A nanobody against a spider toxin-like protein, edit by edit

The target is Toxin-like protein 14 from Nephilidae, a family of orb-weaving spiders; the chain used here may be only one domain of it. Everything said below about structure and binding was computed, and nothing was measured.

Target sequence: MLLSQNECIDEKGDKHAIGEMWNDNPKCEQMQCIPIDDTLYIEGYGCGKIHPPKPCTVVPGRGIKYPDCCPQIDCPNGAIW

The binder is a nanobody, a single antibody domain that makes contact mainly through three loops, CDR1 to CDR3. Both chains are numbered sequentially from their first residue.

Starting binder sequence: QVQLVESGGGLVQAGGTLKLSCAASGSTSSISSMAWYRQAPGKQRELVASITSRGSTNYADSVKGRFTISKDNAENTLYLRMNSLKPEDTAVYYCKALALISGVLWNYWGQGTQVTVSS

Backbone model:
């Protein structure tokens, strides 16, 4: 007898309930188990690539979890954009 | 891994036209859909238009008949042609790609391009 499973299984083999959100902090990513047309999917979010104009630079994020761990823009001396 | 870079924003008079571009790179064959979102100051980011890999399109009611989403598969570039622009269209416009990679539906975002419509 096959039983219908109401959970997502991630790459590590861990099980997650529908609607559950979890993080992969080293990668600065967040996941969520979502249903689409009776099929469960893991939906993922990660940091975008950024290319700020001079004199702004990219600095590391200050947090541990997505999105606070994403790279940030540092614009010194009140530069006008 | 998908990277998105928008361009084509700027200042335009009401009634004018702009064409936004979004160049995609990386694992572009995994993209199942792309979309334009916008965020005006103090407001939530909202969907403007979307297009699937099969070419099916969807538009927010506020832009139907004025905006056209399209893509060039050979150049991996998403477009948004905006006609009859209004001051309420003023926002930062973001490109988004939804890609299925290793069983995960990834949301990739660009950094945005500013559109300002003066009255």

The site is a strand-rich face of the target. Ile34, Ile36, Tyr41, Ile42 and Tyr45 give it a greasy, partly aromatic character, Glu29, Glu43, Asp37 and Asp38 make it acidic, and Gly44 and Gly46 leave room between side chains. In the starting model CDR3 did most of the work. Binder Val104 lay against Ile42, Leu105 covered Tyr41 and paired backbone to backbone with Ile42 and Gly44, and Trp106 spread over Glu29, Met31, Gly44 and Tyr45. Asn107 hydrogen-bonded to Glu43 and to the backbone of Gly44, paired with Gly44 through its own backbone, and touched Tyr45. From the framework, Gln3 met Lys49 and Gln111 bonded to the backbone of His51.

The first variant combined Ser102 to Arg, Trp106 to Gln and Asn107 to Asp, all in CDR3. Ser102 had no steady contact with the target; Trp106 and Asn107 had the broad contacts just described. According to the prediction, the three edits made the binder worse at holding the target, so the starting design stayed. The model no longer placed these residues reliably. One likely factor is that Asp107 would put a negative charge near the target's Glu43.

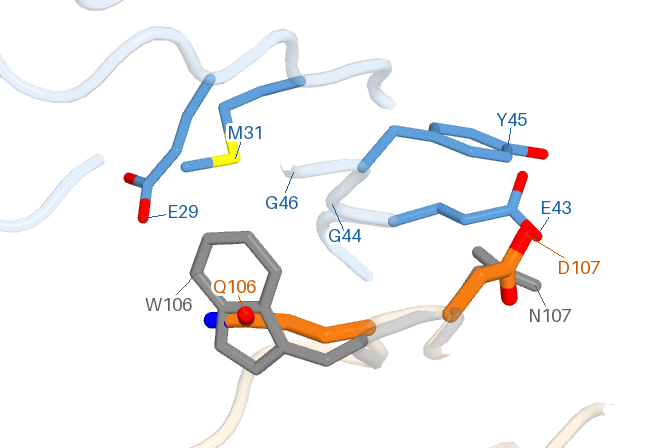
Close-up of Asn107 to Asp and Trp106 to Gln, laid onto the earlier design's pose, near target Glu29, Met31, Glu43, Gly44, Tyr45 and Gly46; old side chains are gray, new ones orange and target residues blue. Throughout, dashed lines are the polar contacts of just the one model drawn; the text follows the consensus of the predictions, so the two can differ.

The next variant, again built on the starting design, carried Val104 to Ile, Leu105 to His and Asn107 to Lys. These replaced the contact with Ile42, the cover over Tyr41 and the hydrogen bonds to Glu43 and Gly44. As a variant of the working design, it was a weaker modelled binder, and it was dropped. No new contacts could be read with confidence. Lys107 had a charge that should suit Glu43, so charge alone did not rescue the set; the more polar His105 may have been a poor substitute for Leu beside Tyr41.

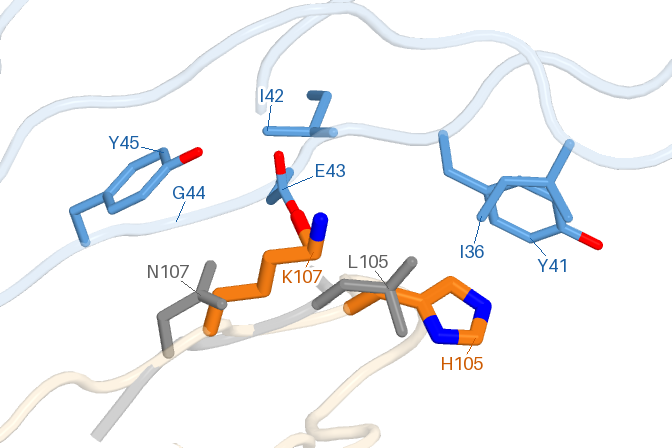
Close-up of Asn107 to Lys and Leu105 to His, near target Ile36, Tyr41, Ile42, Glu43, Gly44 and Tyr45.

Val104 to Leu, Leu105 to Ala and Asn107 to Leu then changed the same three positions of the starting design. With these edits tried, binding to the target dropped, per the model, and the working design was unchanged. The new side chains had no dependable placement. Ala105 is smaller than Leu and Leu107 cannot form side-chain hydrogen bonds, so losses at both places are plausible, though the trial cannot separate them.

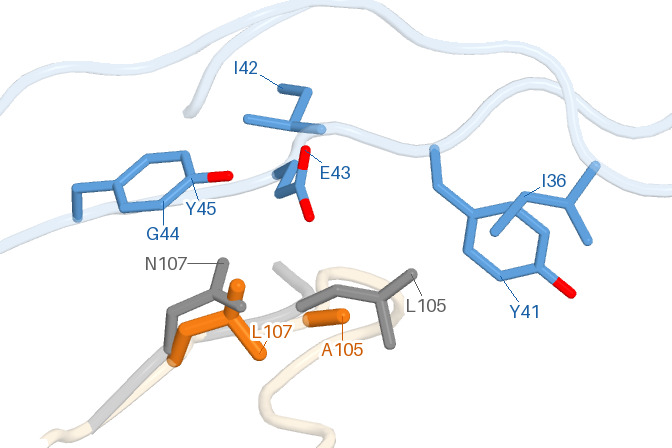
Close-up of Asn107 to Leu and Leu105 to Ala, laid onto the earlier design's pose, near target Ile36, Tyr41, Ile42, Glu43, Gly44 and Tyr45.

The fourth variant took Ser102 to Arg, Gly103 to Tyr and Asn107 to Gln. Ser102 still had no steady partner, Gly103 only grazed Ile42, and Asn107 held Glu43 and Gly44. A binder given these edits would likely bind the target worse, so they were not kept. The loop's position was again uncertain. Gln keeps the amide of Asn, which makes the bulky Tyr at a former glycine one suspect, but only one.

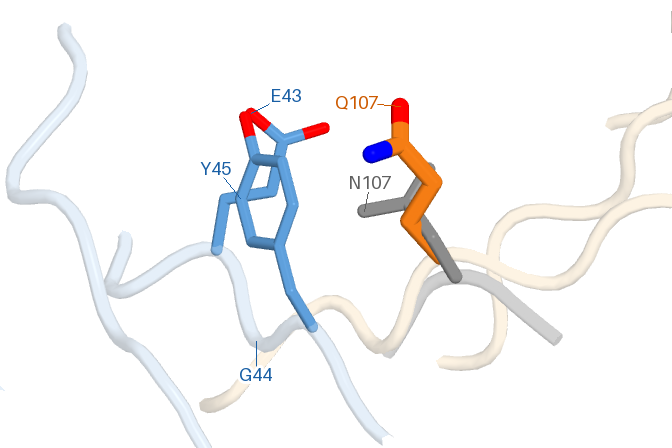
Close-up of Asn107 to Gln, near target Glu43, Gly44 and Tyr45.

Next came Ser29 to Asp and Ser32 to Val in CDR1, with Leu98 to Arg at the start of CDR3. None of the three original residues had a steady contact with the target. The combination was worth a look, because it was predicted to improve binding, and all three edits were carried forward. Arg98 now formed a salt bridge with the target's Glu43, a natural match of opposite charges, and the unchanged Leu100 settled against Tyr41. Asp29 and Val32 still touched nothing steadily, so their share is unknown.

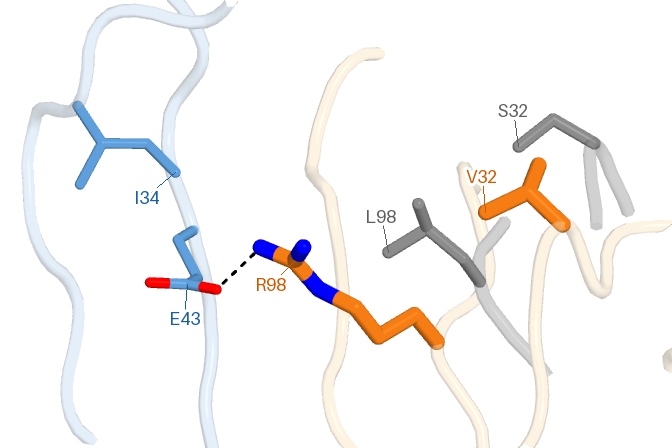
Close-up of Leu98 to Arg and Ser32 to Val, near target Ile34 and Glu43.

On this new working design, a variant changed Gly103 to Arg, Leu105 to Ser and Asn107 to Asp. Gly103 grazed Ile42, Leu105 covered Tyr41 and paired with the strand, and Asn107 bonded to Glu43 and Gly44. With these edits made, recognition of the target was expected to deteriorate badly, and they were discarded. The contacts could not be placed with confidence. Ser105 offers little greasy surface to Tyr41, and Asp107 again sets like charge near Glu43; either could contribute.

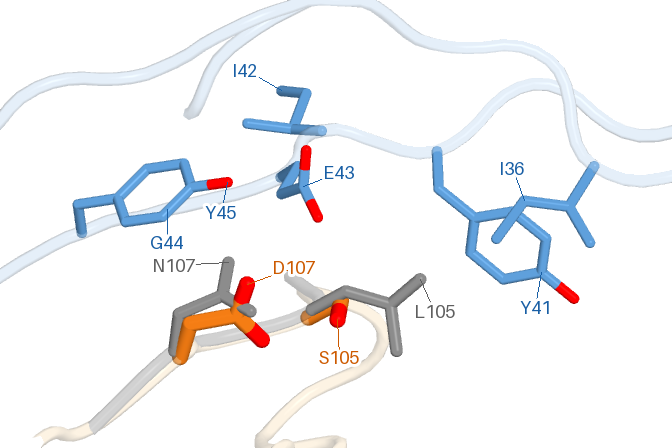
Close-up of Asn107 to Asp and Leu105 to Ser, laid onto the earlier design's pose, near target Ile36, Tyr41, Ile42, Glu43, Gly44 and Tyr45.

A single edit followed, Val104 to Ile, at the residue resting on the target's Ile42. According to the prediction, it made the binder no better or worse at holding the target, and Val104 stayed. Ile104 rested on Ile42 just as Val had, which fits one greasy, branched side chain replacing another.

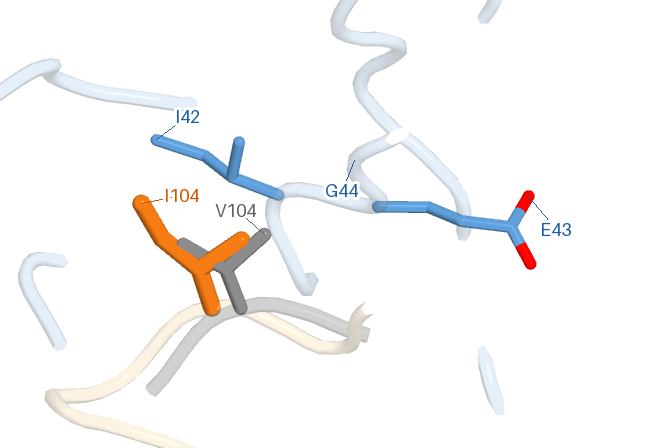
Close-up of Val104 to Ile, near target Ile42, Glu43 and Gly44.

Another single edit, Trp106 to Leu, replaced the large ring system lying over Glu29, Met31, Gly44 and Tyr45. As a variant of the working design, it was a stronger predicted binder, and Leu106 was carried forward. Leu106 itself kept only Gly44, but the whole pose shifted. Val32 now reached Ile36 and Tyr41, and Thr52 in CDR2 reached Ile36, while Gln3 lost Lys49 and Asn107 lost its bonds to Gly44's backbone. The gain probably came from the new greasy contacts around Ile36 rather than from Leu106's own.

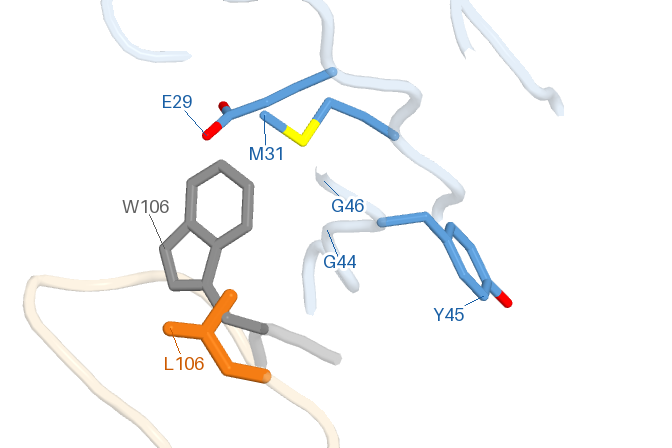
Close-up of Trp106 to Leu, near target Glu29, Met31, Gly44, Tyr45 and Gly46.

Leu105 to Asn, Leu106 to Tyr and Asn107 to His were then tried together. Leu105 lay on Tyr41 and Glu43 and paired with the strand, Leu106 touched Gly44, and Asn107 bonded to Glu43. Binding to the target dropped sharply, per the model, and the working design stood. No reliable contacts replaced the old ones. Polar Asn105 is a likely liability against Tyr41, but all three edits are possible causes.

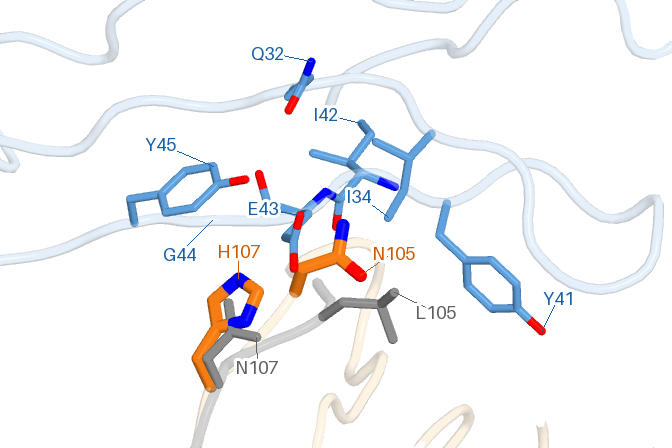
Close-up of Leu105 to Asn and Asn107 to His, laid onto the earlier design's pose, near target Gln32, Ile34, Tyr41, Ile42, Glu43, Gly44 and Tyr45.

Leu106 to Tyr was next tested alone, at the residue touching Gly44. The binder given this edit would likely bind the target much worse, so Leu106 remained. The single edit was enough to cost the model its confident placement. Trp had been workable here in an earlier pose, so neither size nor aromaticity explains the result, and the contacts offer no better answer.

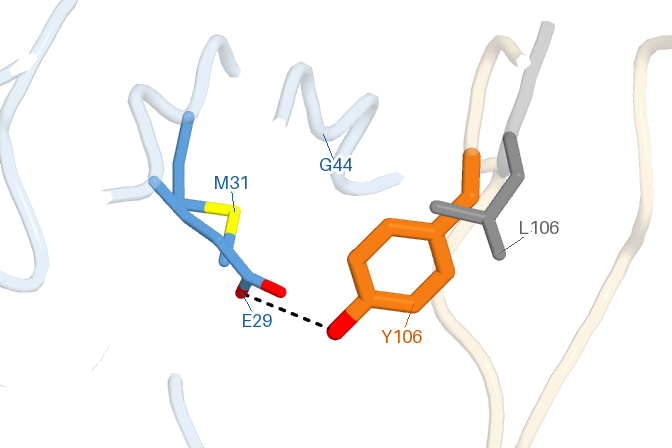
Close-up of Leu106 to Tyr, near target Glu29, Met31 and Gly44.

The following variant joined Val32 to Ile, Val104 to Ile and Asn107 to Gln. Val32 touched Ile36 and Tyr41, Val104 lightly brushed Met31, Ile42, Glu43 and Gly44, and Asn107 bonded to Glu43. The set was worth a look for its mild substitutions, but it was predicted to impair binding severely and was rejected. With no trustworthy placement for the new residues, the contacts do not say which edit did the harm.

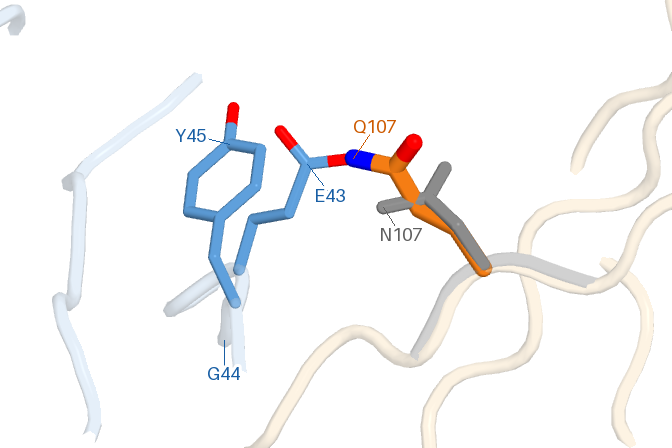
Close-up of Asn107 to Gln, laid onto the earlier design's pose, near target Glu43, Gly44 and Tyr45.

Thr52 to Ala, Leu105 to Ile and Leu106 to Ile came next. Thr52 touched Ile36 and Asp37 and hydrogen-bonded to Asp37; Leu105 and Leu106 held their places on the strand. With these edits made, recognition was expected to deteriorate greatly, and none was kept. Ile105 preserved Leu105's contacts and added Ile42, and Ser56 gained a hydrogen bond to Asp37. But Ala52 kept only a faint touch on Asp37, Ile106 only grazed Gly44, and Val32 lost Ile36 and Tyr41. Ala's side chain cannot hydrogen-bond, which may be part of the loss.

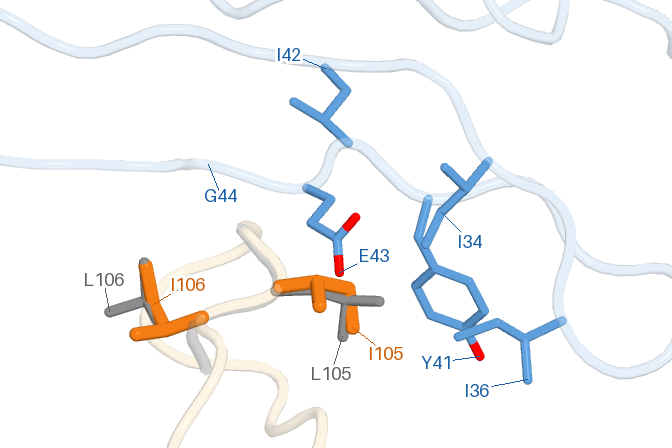
Close-up of Leu105 to Ile and Leu106 to Ile, near target Ile34, Ile36, Tyr41, Ile42, Glu43 and Gly44.

A further variant of the working design combined Val104 to Ile, Leu106 to Trp and Asn107 to Gln. The old residues made light contact around Ile42, touched Gly44 and bonded to Glu43, respectively. According to the prediction, these edits made the binder better at holding the target, and all three were carried forward. Ile104 settled on Ile42, Trp106 covered Glu29, Gly44 and Tyr45, and Gln107 lay against Glu43 and Tyr45 with a hydrogen bond to Tyr45. Arg98 also lay closer against Glu43. Larger side chains filling more of the surface would fit the gain, though the edits were not separated.

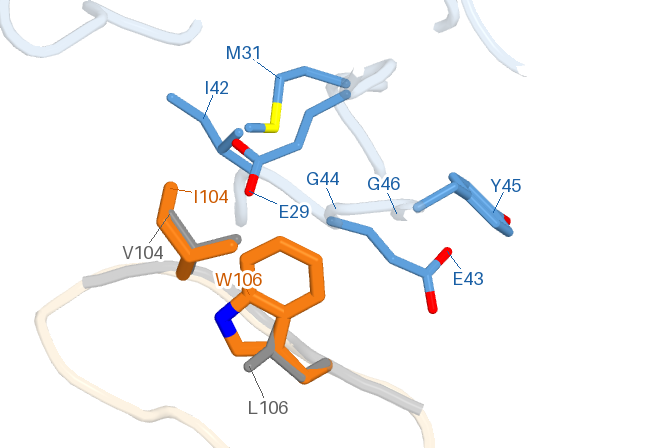
Close-up of Val104 to Ile and Leu106 to Trp, near target Glu29, Met31, Ile42, Glu43, Gly44, Tyr45 and Gly46.

Thr52 to Asn was then tried alone, at the residue that touched Ile36 and Asp37 and hydrogen-bonded to Asp37. As a variant of the working design, it was a far weaker modelled binder, and Thr52 stayed. The interface could no longer be placed reliably. Asn can hydrogen-bond too, but it lacks Thr's methyl group, which may matter beside Ile36.

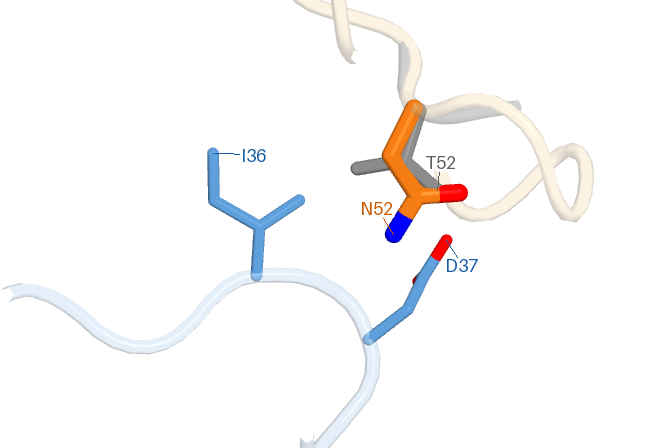
Close-up of Thr52 to Asn, laid onto the earlier design's pose, near target Ile36 and Asp37.

Ser56 to Val, Ile101 to Leu and Gly103 to Glu followed. Ser56 made slight contact with Asp37, Ile101 had no steady contact, and Gly103 grazed Ile42. Binding to the target dropped steeply, per the model, and the edits were set aside. Their contacts could not be assigned with confidence. Glu103 adds bulk where glycine had no side chain, a possible cause.

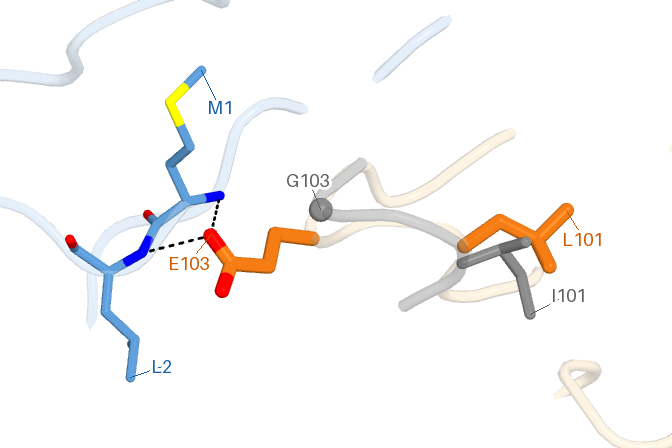
Close-up of Gly103 to Glu and Ile101 to Leu, near target Met1 and Leu2.

The last variant kept Ser56 to Val and Ile101 to Leu but paired them with Ser102 to Gly, at a residue without steady contact. The binder given these edits would likely bind the target no differently, so the working design was retained. Val56 still touched Asp37 lightly, and positions 101 and 102 remained without steady contact, although Arg98 lost its packing against Glu43. Since two of the edits were tolerated here, Gly103 to Glu becomes the likeliest source of the previous loss.

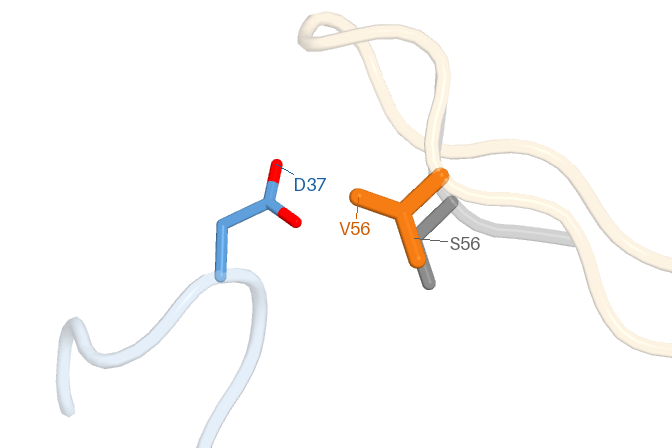
Close-up of Ser56 to Val, near target Asp37.

The best design overall was therefore the one carrying Ser29 to Asp, Ser32 to Val, Leu98 to Arg, Val104 to Ile and Asn107 to Gln, with the original Trp106 restored. It was predicted to bind far better than the start, with moderate confidence in its modelled interface.

Final binder sequence: QVQLVESGGGLVQAGGTLKLSCAASGSTDSIVSMAWYRQAPGKQRELVASITSRGSTNYADSVKGRFTISKDNAENTLYLRMNSLKPEDTAVYYCKARALISGILWQYWGQGTQVTVSS

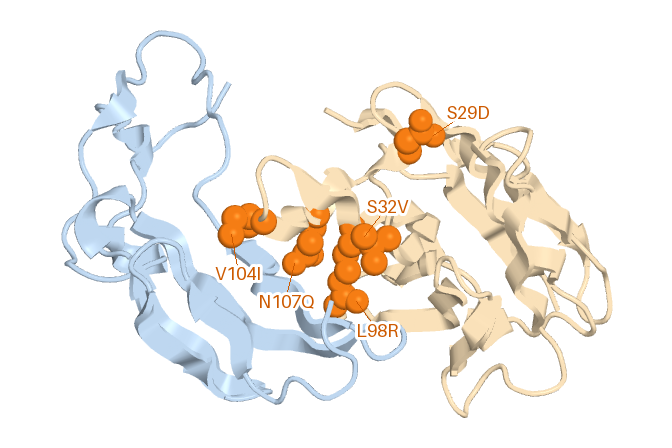
The whole final complex, with the target pale blue, the binder pale orange and the side chains that differ from the start shown as orange spheres.

For this target, the predictions favor a binder that covers the greasy strand surface and answers its acidic residues. At 105, Leu lies on Tyr41 while its backbone pairs with Ile42 and Gly44; every set that replaced it lost, though never with that edit alone. At 104, Val or Ile suits Ile42. Position 106 accepted Trp or Leu, but Tyr alone was strongly disfavored. At 107, a side chain with an amide seems suitable: Asn served well, and Gln did so alongside Ile104 and Trp106, although Gln also appeared in two losing sets. Asp there looks risky near Glu43, but was never isolated.

Around the edges, Arg98 answers Glu43, and Arg54, present from the start, hydrogen-bonds with Asp37. Val32 fits against Ile36 and Tyr41, and Leu100 adds to the cover over Tyr41. Thr52 should be kept, since it meets both Ile36 and Asp37 and Asn alone was much worse. Gly103 is best left without a side chain: Tyr, Arg and Glu all appeared in losing sets, with the case clearest for Glu. Positions 56, 101 and 102 tolerated small or greasy replacements, and offer less to gain.